# Fitting a nanobody to a UTRA domain

A protein surface that mixes hydrocarbon, charge and exposed backbone poses a chemical problem. Burying nonpolar groups is favorable, but any polar group stripped of water along the way needs a new partner. Here that surface belonged to a UTRA domain-containing protein from Hyphomicrobiales, and the binder was a 123-residue nanobody. All structures and outcomes below were computed, so they reflect a model's picture of the interface rather than anything measured in a laboratory.

Target sequence: MPVEIDRPVAGDEVVLLERTTPQRYREWLIALTGGIEGVPAEIRNRIPAPEEELKTLLARMLPGDELWLARSRRFEPTALIGNRGIAVVRNGHAVWYRIGMHH

Starting nanobody: QVQLVESGGGLVQAGGSLRLSCAASGRILSTLIAAWFRQAPGKEREFVAAVFWSGTISYADSVKGRFTISRDNAKNTVFLQMNSLKPEDTAVYYCAAYILESDDKGRVAKFYWGQGTQVTVSS

Backbone model:
């Protein structure tokens, strides 16, 4: 059974950064790590499509919902505090959040 | 820095089972990708299995249904359960991982290889 990694949130628990897509979210996370060119091609070619990776989060969306890049409210990355992720936004408020990277 | 150490290899009769472990040590923030490769004498290293940050798993066709990759995030350890072993599974098995770590300037992800563990399957 897959571990549940999507969590319900109140809108004030995360800070919304910009509207996004599964592909742009993937690119954002990769950029934050410094790139993936050092990962062998045999592994890179097997990375799931961005939509497949997010399928459980996407399944929680209702008509009119949006995806947004987001971060934790407490966020001091030089002090290794906080996280970055992707949120489902409904009526202007985050309702689901998946952490993509801890800081 | 980060080191990956495999264990659990050994000699087993065909049809038997082994469980490999790969423990990551160092200042690890997250394991983004974990994988197993193997290399038989005289052959090129080949992909065996991987688990990605989403939890999605991929297997080489030659091991699908017989091998299971799993991980324990709390212990920074990746496992390979190998069942129904065949003599052609004989190889040095390598753990590999793409690991997010902190350095003096912040966060960086780097790719690491273990030194390998021998698996020998006798007929």
């Amino acid at each position: 059974m897959p571990v549940e990694i999507d969590r319900p949130v109140a809108g004030d628990e995360v800070v919304l950064l910009e509207r996004t897509t599964p592909q742009r979210y993937r690119e954002w996370l990769i950029a934050l790590t410094g790139g993936i060119e050092g990962v062998p091609a045999e592994i890179r070619n097997r990375i799931p499509a961005p939509e497949e990776e997010l399928k459980t989060l996407l399944a929680r969306m209702l008509p009119g919902d949006e995806l947004w890049l987001a971060r934790s409210r407490r966020f001091e990355p030089t002090a290794l505090i906080g996280n970055r992720g992707i949120a489902v936004v409904r009526n202007g408020h985050a309702v689901w959040y998946r952490i993509g990277m801890h800081h | 820095q980060v080191q990956l150490v495999e264990s659990g290899g050994g000699l087993v009769q065909a049809g038997g089972s082994l469980r490999l472990s790969c423990a990551a040590s160092g200042r690890i923030l997250s394991t983004l990708i974990a994988a197993w490769f193997r290399q038989a004498p005289g052959k090129e290293r080949e992909f065996v299995a991987a688990v990605f940050w989403s939890g999605t798993i991929s297997y080489a066709d030659s091991v699908k249904g017989r091998f299971t990759i799993s991980r324990d995030n709390a212990k920074n350890t990746v496992f390979l359960q190998m069942n129904s072993l065949k003599p052609e599974d004989t190889a040095v098995y390598y753990c590999a991982a793409y690991i997010l770590e902190s350095d003096d300037k912040g966060r960086v992800a780097k790719f690491y290889w273990g030194q390998g563990t021998q698996v020998t399957v006798s007929s």

Residues are numbered sequentially along each chain, without an antibody numbering scheme. At the start, the nanobody's Phe37, Phe52 and Phe111 gathered around target Ile43, while its Trp53 reached target Arg26, Ile47 and Glu53. Each mutant was compared with its parent, the best design up to that point.

## V108N

Predicted binding was stronger with V108N, and this mutant became the parent. Valine and asparagine at this CDR3 position both only grazed target Thr33, so local contacts did not explain the gain. The pose shifted, however, bringing the nanobody's Leu29 against target Pro77 and His103 and letting its Ser30 hydrogen-bond to the backbone of target His102.

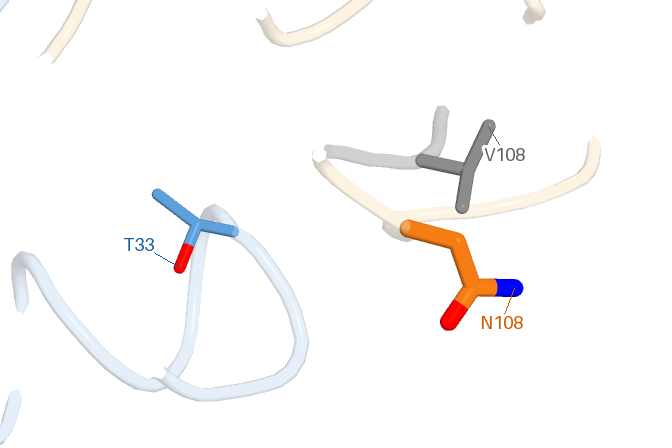
V108N near target Thr33, with the old binder laid onto the new pose, the old side chain in gray, the new one in orange and target residues in blue. Each close-up shows one of several predicted models, with close polar atoms joined by dashes; a bond that most other predictions lack is treated as absent in the text.

## G55L, S102Y and F111K

This mutant came out behind in the prediction. Phe111 in CDR3 had rested on target Pro40 and Ile43, whereas lysine only brushed Pro40, plausibly because a flexible, charged chain covers nonpolar surface poorly. Leu55 hardly reached the target and Tyr102 found no lasting partner. The pose also shifted, undoing the new CDR1 contacts.

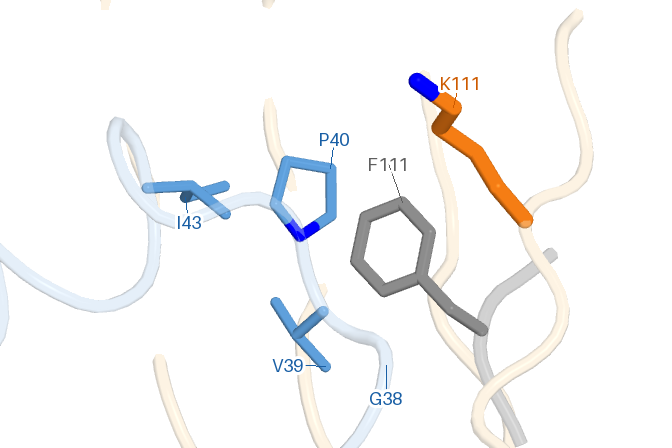
F111K beside target Gly38, Val39, Pro40 and Ile43.

## S30L, I33W and S54N

The modelled interaction got much weaker, and the mutant could not be placed reliably on the target. In the parent, Ser30 and Ser54 had hydrogen-bonded to the target's His102 backbone and Glu53, respectively, and Ile33 had lain against target Val39 and Ile43. All three replacements were larger, so crowding was a possible, unconfirmed cause.

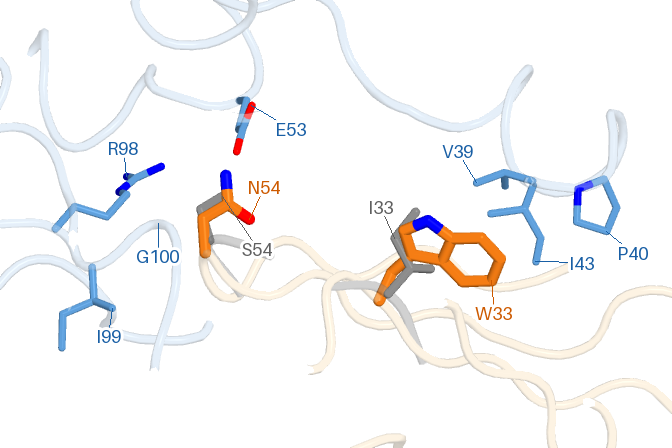
S54N and I33W laid onto the parent's pose, near target Val39, Ile43 and Glu53.

## S54L

With S54L alone, predicted affinity decreased sharply. Leucine at this CDR2 position touched target Tyr25, Leu29 and Glu53, but could not replace serine's hydrogen bond to Glu53. The nanobody's Trp53 lost its bond to that glutamate too. In this pose, a carboxylate had probably traded polar partners for a hydrocarbon neighbor.

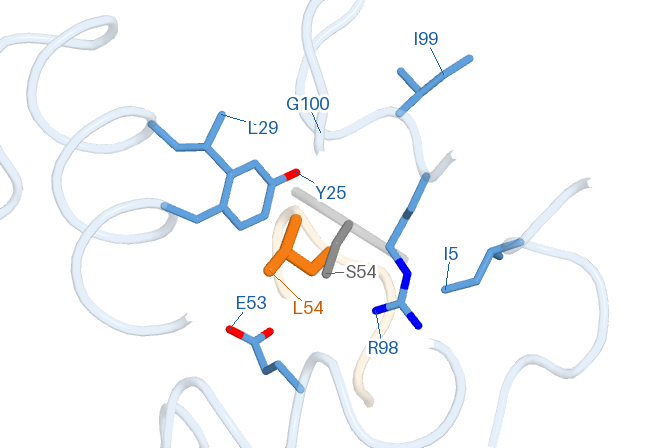
S54L with target Tyr25, Leu29 and Glu53.

## S54L and G55W

Together, these changes increased predicted affinity, and both were carried forward. Gly55 had scarcely met the target, but tryptophan lay against target Ile5 and Arg98 and hydrogen-bonded to the backbone of target Ile99. In a shifted pose, Leu54 now sat on target Ile99, Gly100 and His102, while the nanobody's Thr56 bonded to target Glu53.

Because this mutant differed from the previous one only by G55W, the rescue could be credited to tryptophan. Its indole offers both a broad face and an NH donor, which likely suited a strand presenting side chains and backbone together. The same leucine thus met different surroundings depending on its neighbor.

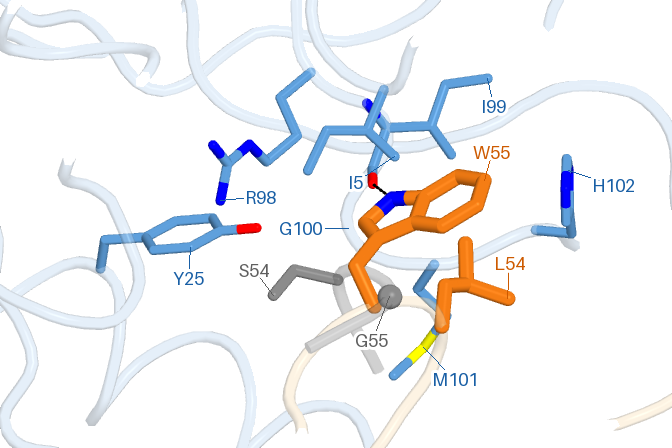
S54L and G55W beside target Ile5 and the stretch from Arg98 to His102.

## A34G, W55G and T56S

Predicted binding was far weaker for this combination. Position 34 in CDR1 made no persistent contact either way, and Ser56 kept threonine's contacts with target Pro48 and Glu53. Gly55, however, lost all of tryptophan's contacts, and Leu54 left target Ile99 and Gly100 as the pose moved. The missing indole was the likeliest cause, though glycine at 34 might also have loosened the fold.

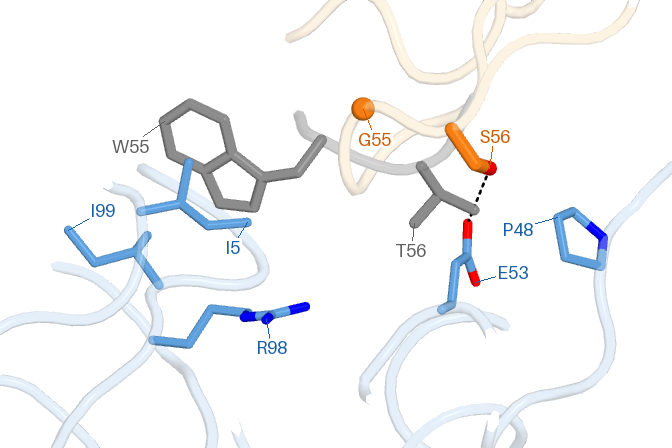
T56S and W55G with target Ile5, Pro48, Glu53, Arg98 and Ile99.

## L32P, S58E and Y98L

These three came out ahead in the prediction, making this mutant the new parent. Pro32 in CDR1 touched target Thr33, as leucine had. Glu58 in CDR2 stayed against target Arg46 but lost serine's bond to its backbone. Leu98 in CDR3 kept target Val39 while giving up tyrosine's other contacts, including a hydrogen bond to the backbone of target Gly35. The nanobody's Ala109 also settled on target Gly34.

The contacts offered little explanation. Proline may have stiffened its loop, and glutamate may have complemented the arginine's charge, although no salt bridge appeared. None of the three was tested alone.

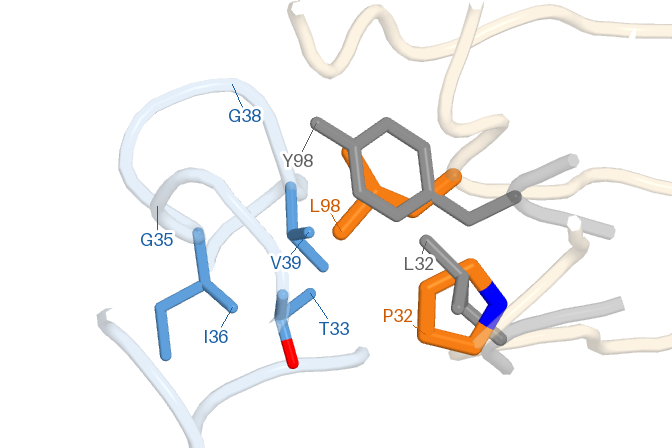
Y98L and L32P near target Thr33, Gly35, Ile36, Gly38 and Val39.

## W53F and F111G

Predicted affinity fell steeply. Trp53 in CDR2 had spanned target Arg26, Leu29, Ile30 and Ile47 and hydrogen-bonded to target Thr33. Phenylalanine, smaller and lacking a donor, touched just Leu29 and Thr33. Meanwhile Gly111 abandoned target Val39, Pro40 and Ile43. Either loss could have been costly.

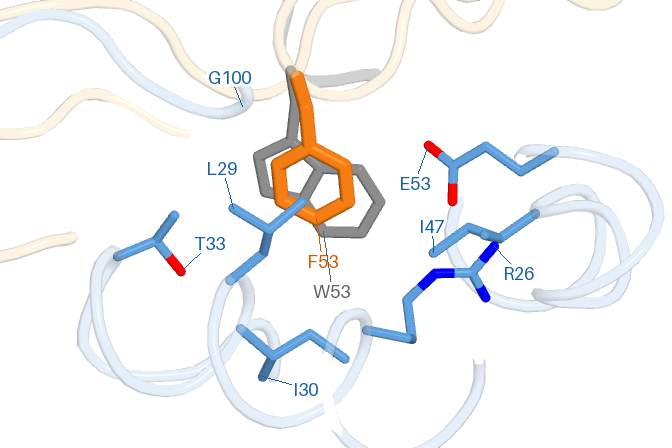
W53F among target Arg26, Leu29, Ile30, Thr33 and Ile47.

## T56R

The modelled interaction got weaker with this single change. Arginine preserved the contact with target Pro48 and formed a salt bridge with target Glu52, but gave up threonine's hydrogen bond to target Glu53. A salt bridge must repay the cost of desolvating charges and ordering a long side chain, and this one apparently did not make up for the lost bond.

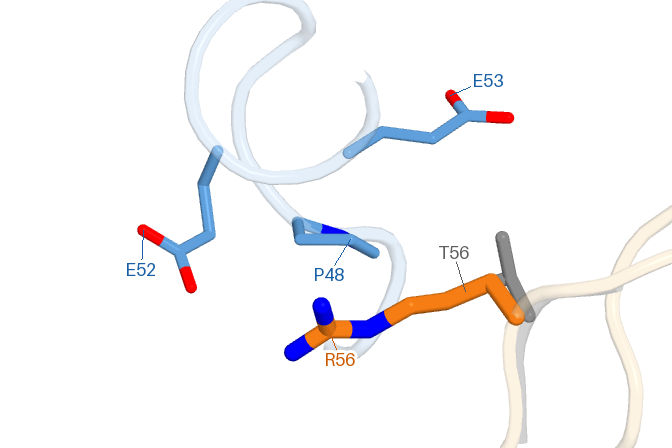
T56R with target Pro48, Glu52 and Glu53.

## W55G and L98W

This pair finished far behind the parent in the prediction. Gly55 only skimmed target Ile5 and no longer held the strand. Trp98 added target Gly38 to leucine's Val39 contact, but the bond from the nanobody's Trp53 to target Thr33 disappeared. A large ring in CDR3 evidently did not substitute for the one in CDR2.

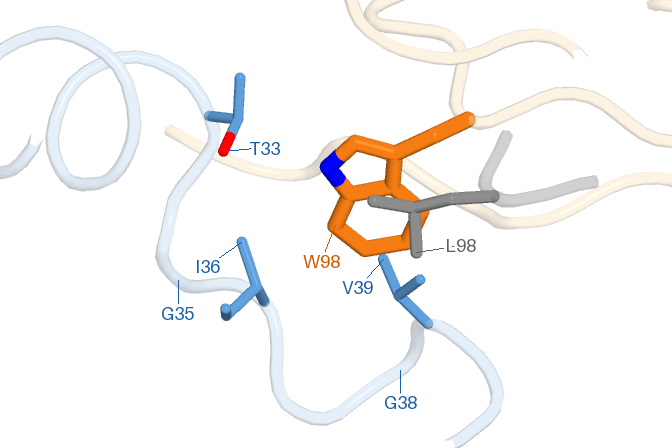
L98W near target Thr33, Gly38 and Val39.

## I33F, Y59F and L100Y

Here predicted binding was much weaker. Ile33 in CDR1 had only lightly touched the target, whereas phenylalanine pressed on target Ile36, Val39 and Ile47. Tyr100 in CDR3 reached target Met101, and Phe59 in CDR2 lost a marginal contact with target Arg46. The added contacts did not explain the decline, though the bulkier rings may have strained the fit.

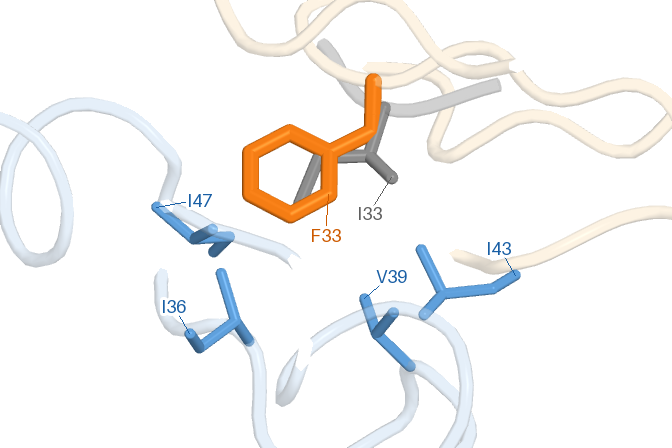
I33F among target Ile36, Val39, Ile43 and Ile47.

## F52E and W55Q

A large drop in predicted affinity followed these CDR2 changes. Phe52 had covered target Ile43, Arg46 and Ile47, but glutamate kept only Ile47, placing a charge beside hydrocarbon. Gln55 touched target Ile5 yet lost Arg98 and the bond to the Ile99 backbone. Carrying a donor was seemingly not enough without the indole's shape.

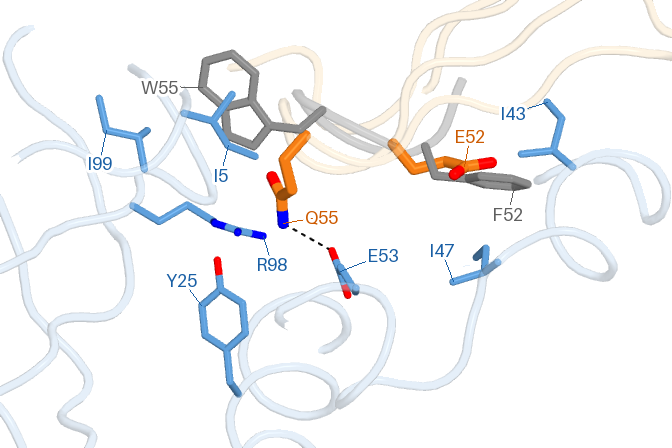
W55Q and F52E with target Ile5, Ile43, Ile47, Arg98 and Ile99.

## W55L, A109P and F111V

The modelled interaction weakened greatly. Leu55, like glutamine, retained only target Ile5, suggesting that nonpolar character alone was also insufficient. Pro109 kept alanine's contact with target Gly34, while the shorter Val111 held target Val39 and Pro40 but lost Gly38 and Ile43.

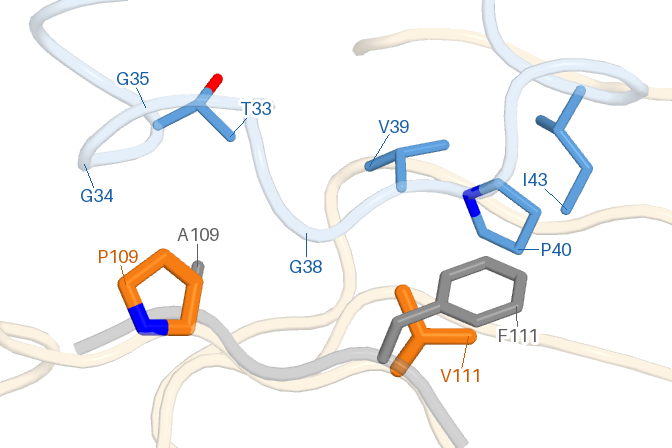
F111V and A109P near target Gly34, Gly38, Val39, Pro40 and Ile43.

## L54S, E58S and L98W

Predicted affinity decreased for this mutant. Ser54 gained hydrogen bonds to target Gly100 and His102, and Trp98 spread over target Thr33, Gly38 and Val39. However, Ser58 nearly lost target Arg46, the nanobody's Trp53 let go of target Thr33 and Ile47, and its Trp55 left target Arg98. The new bonds may not have compensated for unseating both CDR2 tryptophans.

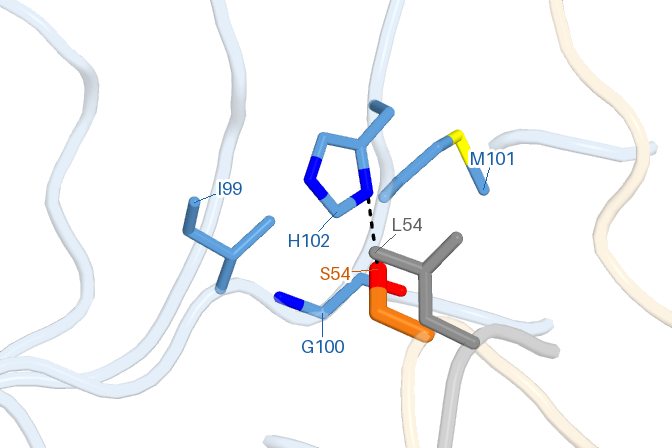
L54S beside target Ile99, Gly100, Met101 and His102.

## P32L, W55G and E58S

The prediction put this mutant far behind. Leu32 still touched target Thr33, and Ser58 hydrogen-bonded to target Arg46. Gly55 made no lasting contact, and Leu54 again slipped off target Ile99 and Gly100, consistent with leucine relying on its tryptophan neighbor.

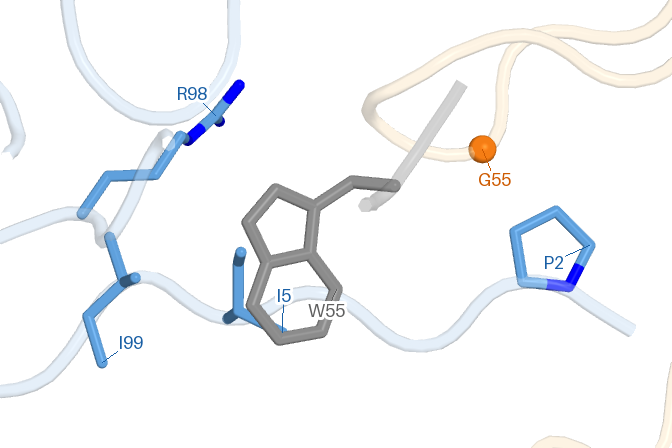
W55G with target Pro2, Ile5, Arg98 and Ile99.

## P32I, L98K and F111S

Modelled binding became far weaker. Ile32 kept the contact with target Thr33, and Lys98 stayed on target Val39 while bonding to the backbone of target Gly35. Ser111 lost target Pro40 and Ile43 and only brushed Gly38 and Val39. One added hydrogen bond probably could not pay for uncovering that patch.

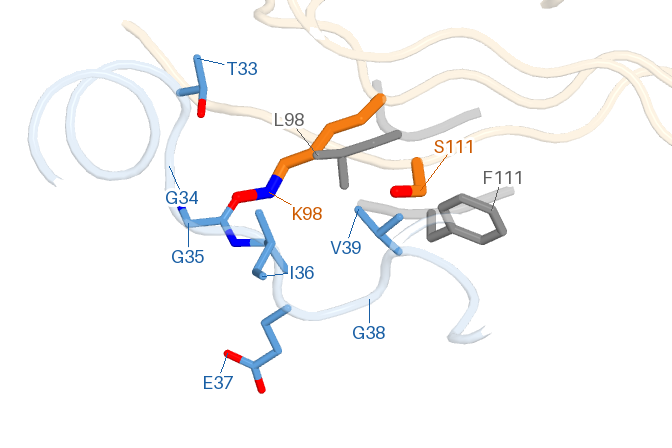
L98K and F111S along the target stretch from Thr33 to Val39.

## P32A and F52E

Predicted binding was weaker with this pair. Ala32 scarcely reached target Thr33, and the nanobody's Trp53 lost its bond to that residue. Glu52 stayed against target Ile43 and Ile47 but lost Arg46, despite their opposite charges. A carboxylate beside isoleucines was again a plausible liability.

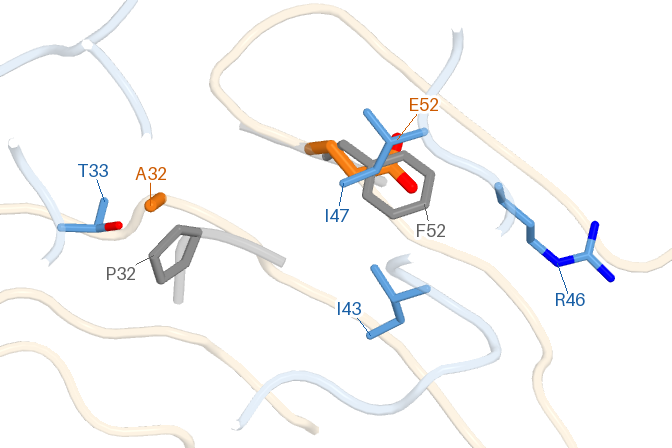
F52E and P32A with target Thr33, Ile43, Arg46 and Ile47.

## The resulting design

The best design carried L32P, S54L, G55W, S58E, Y98L and V108N. Its predicted binding was far stronger than that of the starting nanobody, and its interface was modelled with confidence.

Its sequence: QVQLVESGGGLVQAGGSLRLSCAASGRILSTPIAAWFRQAPGKEREFVAAVFWLWTIEYADSVKGRFTISRDNAKNTVFLQMNSLKPEDTAVYYCAALILESDDKGRNAKFYWGQGTQVTVSS

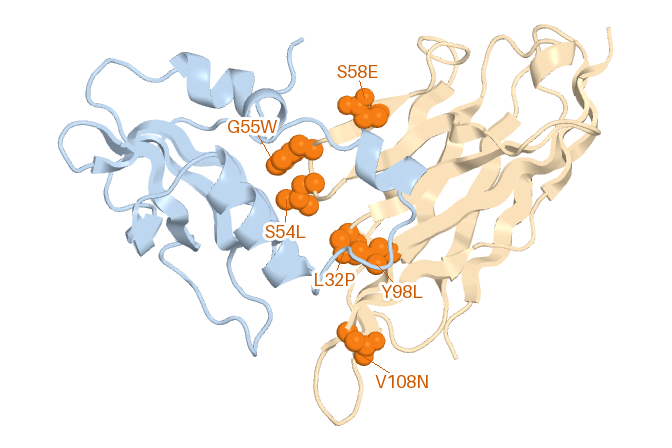
The whole final complex, with the target in pale blue, the binder in pale orange and side chains that differ from the start as orange spheres.

## What this target wants from a binder

The predictions favored aromatic side chains at four nanobody positions. Trp55 had the clearest support, covering target Ile5 and Arg98 while bonding to the Ile99 backbone. Trp53 lay across the target helix bearing Arg26, Leu29 and Ile30 and bonded to Thr33. Phe52 and Phe111 covered the nonpolar surface around target Ile43, joined by framework Phe37. Every mutant that replaced one of the four fell behind, although each carried other changes too.

Around this core, the predictions favored a short hydroxyl side chain at 56 for target Glu53, and accepted Leu54 when Trp55 stood beside it. Pro32, Glu58 and Leu98 were supported only as a group, and Asn108 helped without a clear contact of its own.

The predictions argued against small or charged replacements for the aromatic residues, arginine at 56, and leaving target Glu53 without a polar partner. More tentatively, they disfavored large rings at 33 and 98. Added hydrogen bonds and salt bridges did not by themselves signal stronger predicted binding, particularly when the aromatic contacts were disturbed.